Biochemist: The target is the polymyxin resistance protein PmrD: MKKTTPSEMRCQIIHQRTLSELGLISLYEVSVNNGKYAVIRLDNDQTFQAGDIFKCINNLWYCDEKLIHPMSFQYVDQAEAQRSFLEYER

The starting binder is a nanobody: QWQLVESGGGLVQAGGSLRLSCTASGFSVSDYPTGWYRQTAGNEREWVAFILRSGNTKYADSVKGRFTISRDNAKNTVYLQMNSLKPEDTAVYYCATPDLTMIFALSWGQGTPVTVSS

Where do they meet?

Structural biologist: All structures and binding outcomes here are computed predictions, not measurements. Numbering runs sequentially along each chain. The target offers a hydrophobic patch around Leu22, Leu24 and Ile25, with Asp43 and Met71 alongside, engaged by binder residues including Pro33, Phe50, Leu52 and Arg53. The binder's CDR3 loop reaches across to target Leu27, Val39, Arg41 and a helix carrying Ser84 and Phe85.

Biochemist: Each mutant is built on and compared with the best binder so far, the template. Gly35 in CDR1 has no steady target contact. True or false: p.Gly35Ile changes binding very little.

Structural biologist: False; predicted binding improves. Ile35 rests against target Ile25, probably adding hydrophobic burial, although the binder loses some packing on target Glu21 and Leu22. This mutant becomes the template.

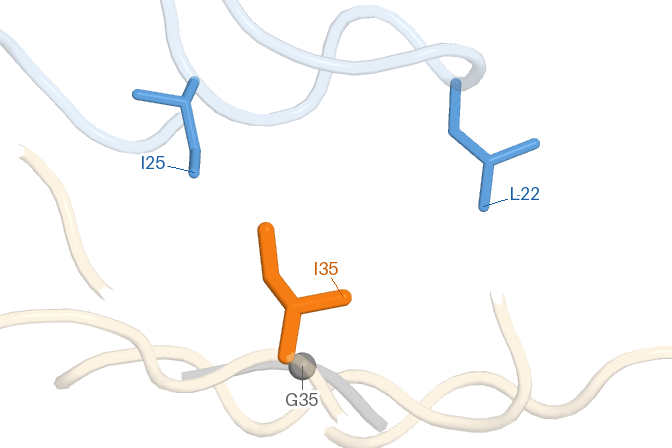
The p.Gly35Ile site with target Leu22 and Ile25, showing the old residue in gray, the new in orange and target residues in blue. Only one of the repeated predictions is pictured each time, with dashes for its possible hydrogen bonds; the description keeps to bonds found in a majority of the models.

Biochemist: Arg53 in CDR2 forms a salt bridge with target Asp43 and contacts target His69 and Met71; binder Ser54 and Thr101 have no steady partners. Is the binder improved by p.Arg53Thr, p.Ser54Asn and p.Thr101Leu together?

Structural biologist: It appears not; predicted binding worsens, and no reliable pose emerges. Losing the salt bridge is a plausible cause, but the substitutions cannot be separated.

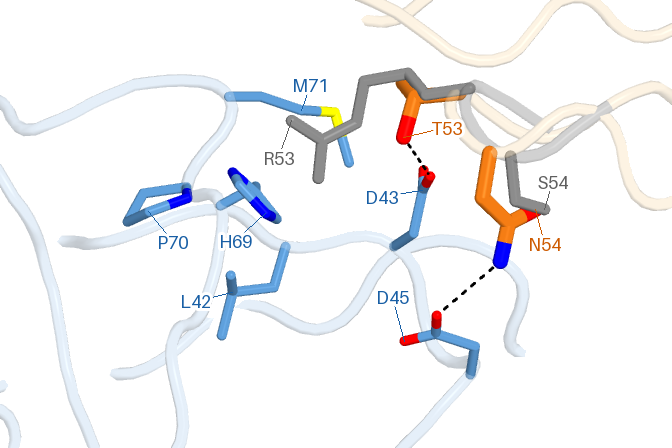
The p.Arg53Thr and p.Ser54Asn sites with target Asp43, Asp45, His69 and Met71.

Biochemist: Leu52 in CDR2 lies against target Asp43. Compared with the template, does p.Leu52Tyr improve binding?

Structural biologist: No, computed binding declines. Tyrosine extends to target Asn44 and Asp45, but binder Arg53 loses its salt bridge while gaining contact with target His69, and binder Ile35 leaves target Ile25. The ring may cost its neighbors more than it adds.

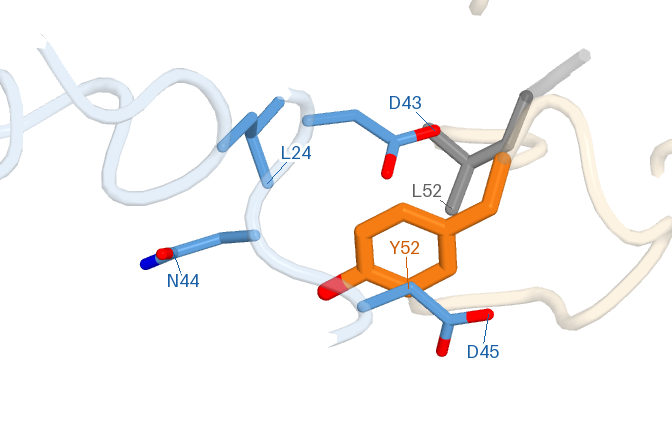
The p.Leu52Tyr site with target Leu24, Asp43, Asn44 and Asp45.

Biochemist: Pro33 in CDR1 nestles against target Ile25, Asp43 and Met71. Will the target be bound less tightly after p.Pro33Val?

Structural biologist: Yes, far less tightly in the prediction, with no dependable placement. Valine is similarly small and nonpolar, so proline's ring shape or backbone restraint probably matters.

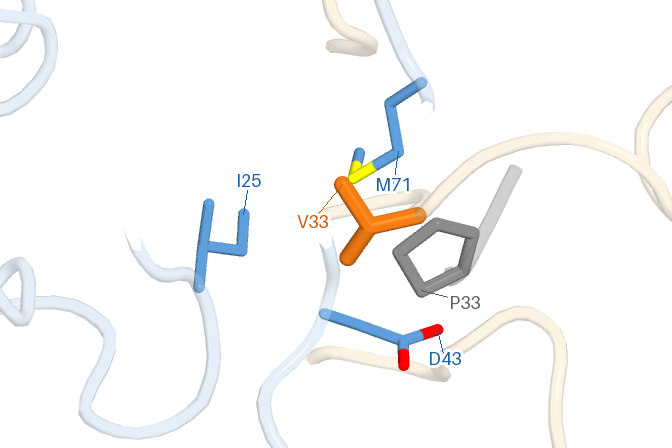
The p.Pro33Val site with target Ile25, Asp43 and Met71.

Biochemist: Asp31 in CDR1 only grazes target Met71. What is the expected outcome of p.Asp31Phe?

Structural biologist: Probably greatly diminished binding. The mutant cannot be positioned confidently, and that faint original contact does not explain so large a loss.

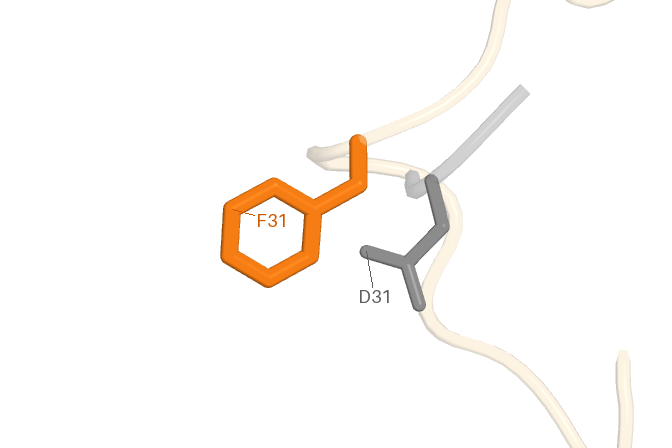
A close-up of p.Asp31Phe, with no target residue near enough to draw.

Biochemist: In the template, Phe104 of CDR3 touches target Arg17 and Leu27. True or false: p.Phe104Tyr makes little difference.

Structural biologist: False; modelled binding improves. Tyr104 keeps the contact with target Leu27. Its hydroxyl may suit the polar edge of this patch, though no new hydrogen bond appears to explain the gain. The template now carries Ile35 and Tyr104.

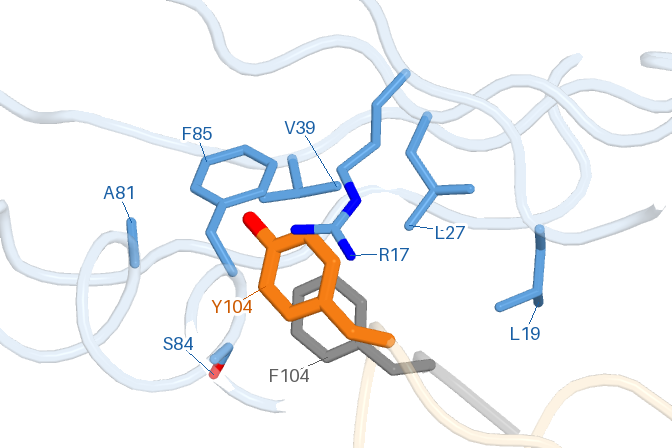
The p.Phe104Tyr site with target Arg17, Leu27, Ser84 and Phe85.

Biochemist: Binder Leu52 still touches target Asp43. Is this template improved by p.Leu52Tyr?

Structural biologist: It appears not; predicted binding worsens sharply. Tyrosine again reaches target Asn44 and Asp45, while binder Pro33 loses target Asp43 and binder Phe50 trades target Ser20 for Ile25. Fitting the ring in seems to disturb nearby packing.

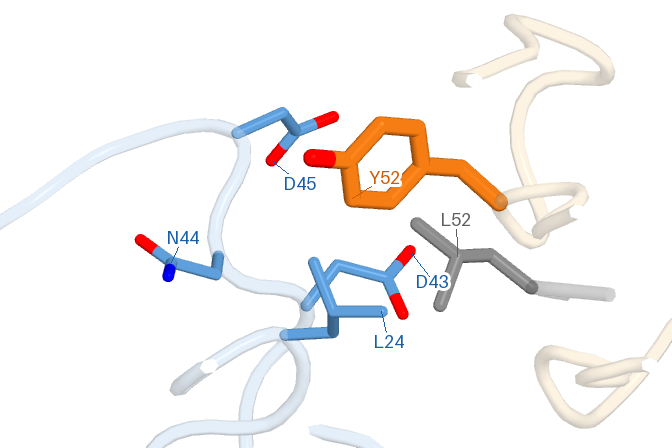
The p.Leu52Tyr substitution beside target Leu24, Asp43, Asn44 and Asp45.

Biochemist: Ile103 in CDR3 sits against target Val39 and Gln74, and its backbone hydrogen-bonds to target Arg41. Does the p.Ile103Gln mutant bind better than the template?

Structural biologist: No, computed binding falls steeply, leaving the pose uncertain. A polar amide is probably a poor replacement for a branched hydrocarbon against target Val39.

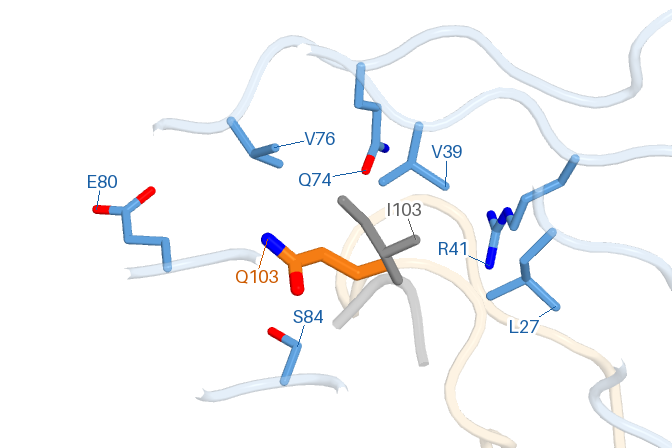
The p.Ile103Gln mutant laid onto the template's pose, with target Val39, Arg41 and Gln74.

Biochemist: Thr34 in CDR1 makes no lasting target contact. Will binding be looser after p.Thr34Val?

Structural biologist: Yes, it is predicted to loosen. Valine makes no steady contact either, but binder Phe50 loses target Ser20 and binder Lys58 loses target Leu24. That suggests an indirect effect on how the binder sits.

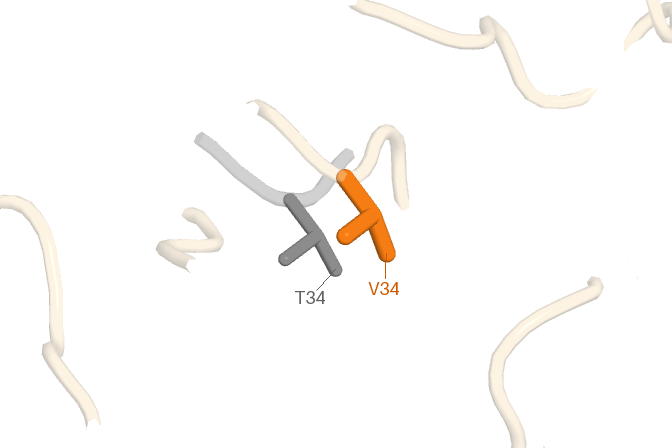
A close-up of p.Thr34Val, with no target residue within drawing range.

Biochemist: Binder Met102 brushes target Arg41, while binder Leu52 meets target Asp43 and binder Thr34 lacks a partner. What should we expect from p.Thr34Val, p.Leu52Tyr and p.Met102Asn together?

Structural biologist: Probably diminished binding. All three positions keep much the same contacts. Elsewhere, binder Tyr104 gains a hydrogen bond to target Ser84, binder Phe50 moves from target Ser20 to Ile25, and binder Trp47 loses target Glu21. No single substitution can be blamed.

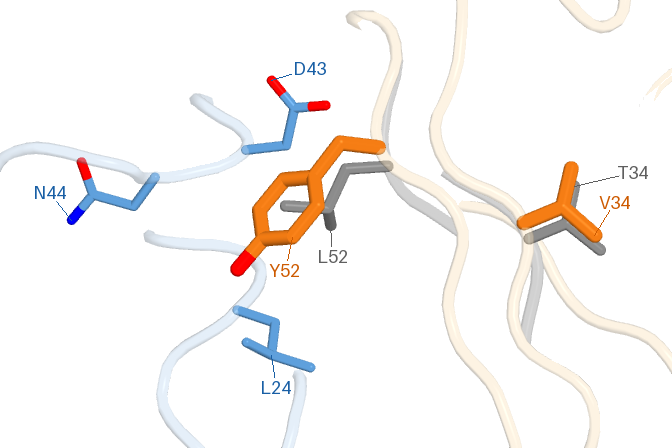
The p.Leu52Tyr and p.Thr34Val sites with target Leu24, Asp43 and Asn44.

Biochemist: Binder Pro33 contacts target Ile25, Asp43 and Met71, binder Phe50 meets target Ser20, and binder Leu100 skims target Arg41 and Gln74. True or false: combining p.Pro33Arg, p.Phe50Leu and p.Leu100Arg changes little.

Structural biologist: False; predicted binding deteriorates severely, with no trustworthy pose. Losing proline might suffice, given the valine result, though a smaller residue at 50 or a positive charge near target Arg41 could contribute.

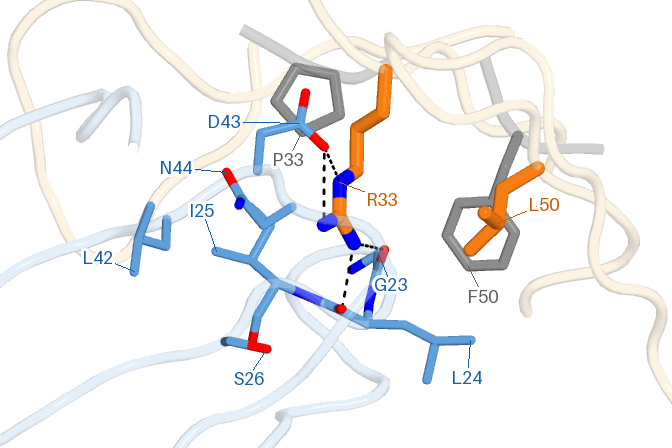
The p.Pro33Arg and p.Phe50Leu sites with target Leu24, Ile25 and Asp43.

Biochemist: Binder Tyr104 leans on target Leu27. Is the binder improved by p.Tyr104Leu?

Structural biologist: It appears not; modelled binding is much worse, and the placement is unreliable. Both phenylalanine and tyrosine serve here, so a broad aromatic ring seems to matter beyond hydrophobicity alone.

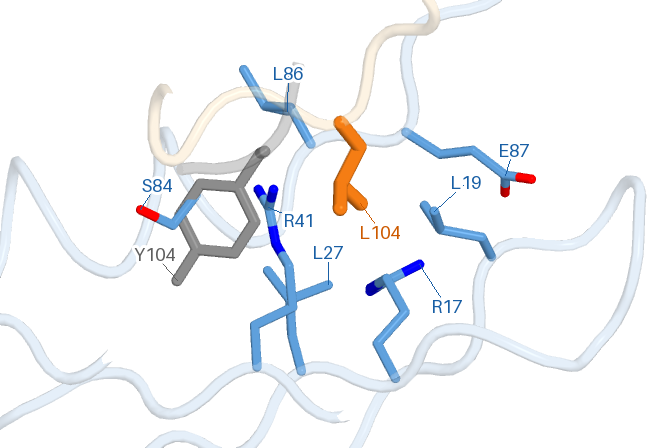
The p.Tyr104Leu site with target Arg17, Leu19, Leu27 and Ser84.

Biochemist: With binder Pro33 lying against target Ile25, Asp43 and Met71, does p.Pro33Glu improve on the template?

Structural biologist: No, predicted binding drops greatly, and no convincing pose remains. Besides removing the ring, glutamate would probably bring a negative charge close to target Asp43.

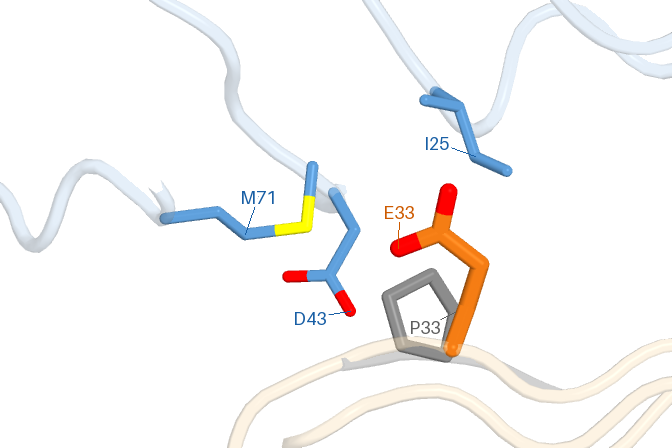
The p.Pro33Glu mutant laid onto the template's pose, with target Ile25, Asp43 and Met71.

Biochemist: Binder Tyr32 lightly touches target Arg41 and Met71, binder Arg53 pairs with target Asp43, and binder Lys58 lies along target Leu22 and Leu24. Will p.Tyr32Val, p.Arg53Glu and p.Lys58Glu together weaken binding?

Structural biologist: Yes, it is computed to be far weaker, without a credible pose. Reversing the charge at 53 could turn attraction to target Asp43 into repulsion, but this mutant does not isolate that effect.

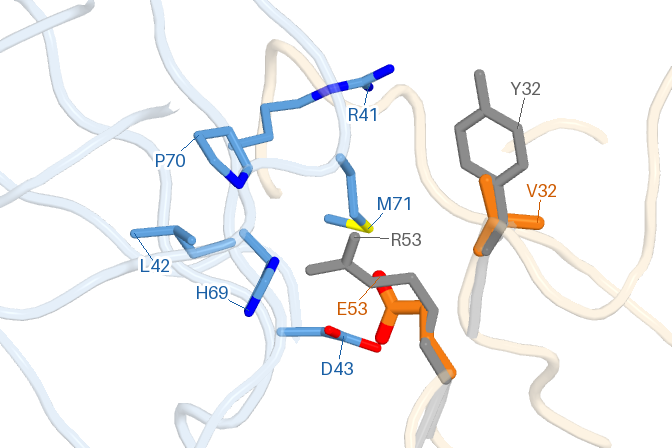
The p.Arg53Glu and p.Tyr32Val sites laid onto the template's pose, with target Arg41, Asp43, His69 and Met71.

Biochemist: What is expected from p.Lys58Asn alone, replacing that CDR2 lysine beside target Leu22 and Leu24?

Structural biologist: Probably diminished binding. Asparagine has no steady contact, and packing elsewhere on target Ser20, Glu21 and Asp43 is reduced, although binder Ile35 gains target Leu24. Lysine's long hydrocarbon stem probably reaches the leucines where asparagine cannot.

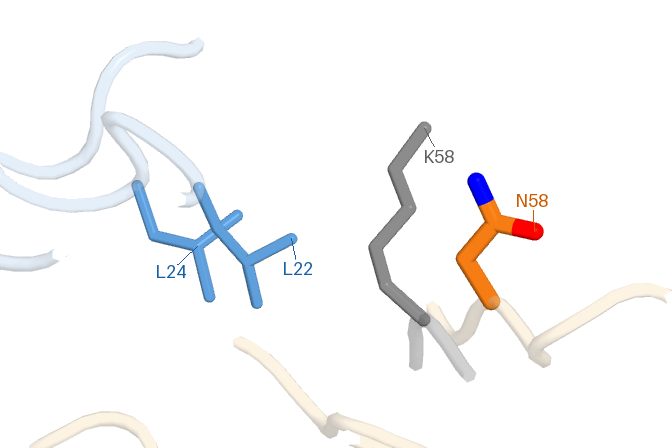
The p.Lys58Asn site with target Leu22 and Leu24.

Biochemist: Ala105 in CDR3 just reaches target Leu19. True or false: p.Ala105Val changes binding very little.

Structural biologist: True, as predicted binding is about the same. Valine's contact is equally marginal, so its extra bulk seems to go unused. The template keeps alanine.

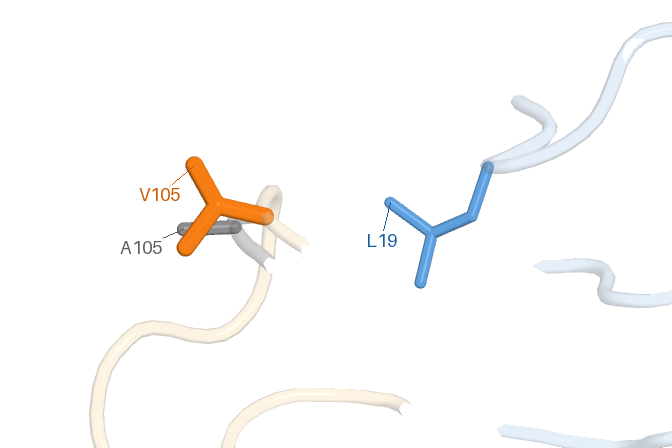
The p.Ala105Val site with target Leu19.

Biochemist: Is the binder improved by p.Pro33Thr, at the proline facing target Ile25, Asp43 and Met71?

Structural biologist: It appears not; computed binding is far poorer, with no secure placement. Threonine fares like valine and glutamate, which points to proline's geometry more than to any replacement's polarity.

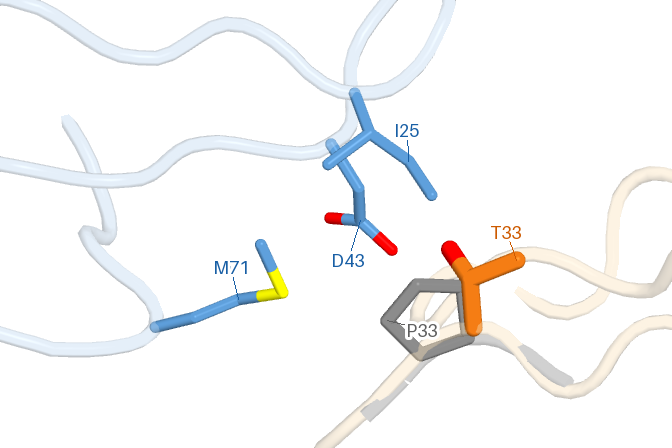
The p.Pro33Thr mutant laid onto the template's pose, with target Ile25, Asp43 and Met71.

Biochemist: Binder Ile35 touches target Ile25, binder Leu52 meets target Asp43, and binder Met102 grazes target Arg41. Do p.Ile35Gly, p.Leu52Tyr and p.Met102Asn together improve on the template?

Structural biologist: Yes, predicted binding improves, making this the template. Tyr52 spreads over target Leu24, Asp43, Asn44 and Asp45, while binder Gly35 and Asn102 only brush the target. Binder Pro33 gains target Leu24 as binder Lys58 releases it, and binder Phe50 shifts from target Ser20 to Gly23. Every unfavorable Tyr52 mutant carries Ile35, so glycine may let the binder settle with the larger ring. That remains an inference, since no mutant isolates it.

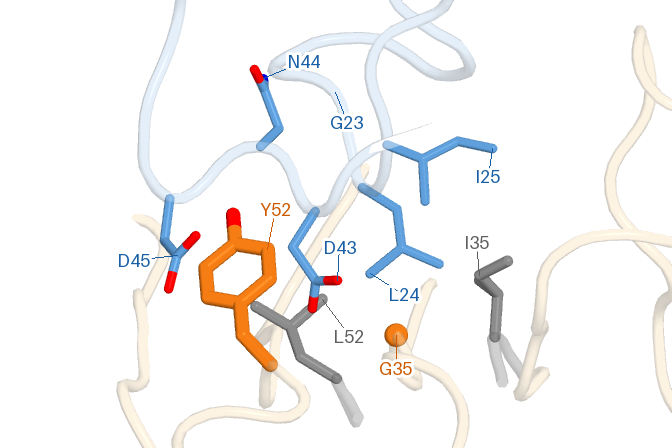
The p.Leu52Tyr and p.Ile35Gly sites with target Leu24, Ile25, Asp43, Asn44 and Asp45.

Biochemist: Asn56 in CDR2 hydrogen-bonds to target Asp45. Will the target be held less tightly after p.Asn56Lys?

Structural biologist: No, about equally tightly in the model. Lysine scarcely reaches target Asp45, but binder Tyr52 gains a hydrogen bond to the backbone of target Asn44, perhaps compensating. The template keeps asparagine.

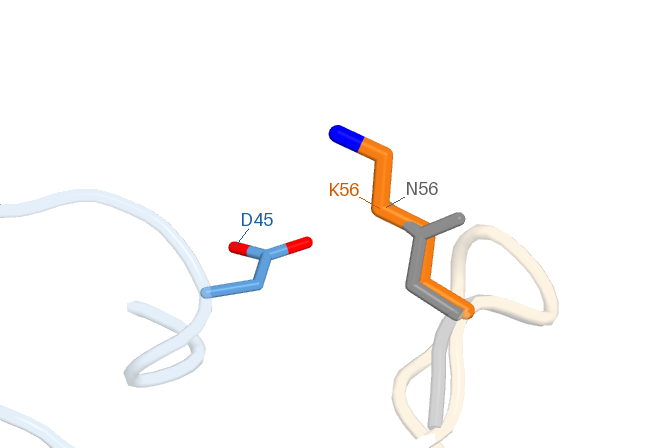
The p.Asn56Lys site with target Asp45.

Biochemist: Which design ranks best overall?

Structural biologist: The one differing from the start by p.Leu52Tyr, p.Met102Asn and p.Phe104Tyr, with glycine back at 35: QWQLVESGGGLVQAGGSLRLSCTASGFSVSDYPTGWYRQTAGNEREWVAFIYRSGNTKYADSVKGRFTISRDNAKNTVYLQMNSLKPEDTAVYYCATPDLTNIYALSWGQGTPVTVSS

Its predicted binding is far better than the starting binder's, with moderate confidence in the interface.

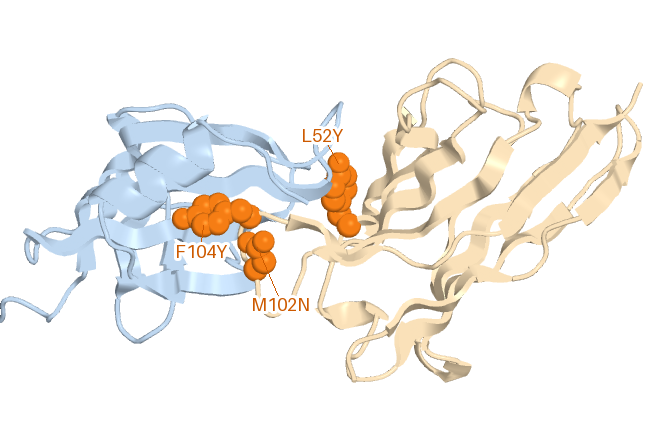
The whole final complex, with the target pale blue, the binder pale orange and side chains differing from the start as orange spheres.

Biochemist: What does this target want from a binder?

Structural biologist: The predictions favor proline at binder position 33, against target Ile25, Asp43 and Met71. In CDR3 they favor hydrophobic isoleucine at 103 against target Val39, and an aromatic ring at 104, preferably tyrosine, against target Leu27. Arginine at 53, paired with target Asp43, looks important, though that evidence comes from combined substitutions. Long-chained lysine is preferred to asparagine at 58. Tyrosine at 52 is favored only in the company of binder Gly35 and Asn102, while positions 56 and 105 show some tolerance.

They argue against replacing binder Pro33, making 103 polar, removing the ring at 104, or pairing binder Tyr52 with Ile35. They also disfavor phenylalanine at 31 and valine at 34, so a position with little target contact is not necessarily free to change.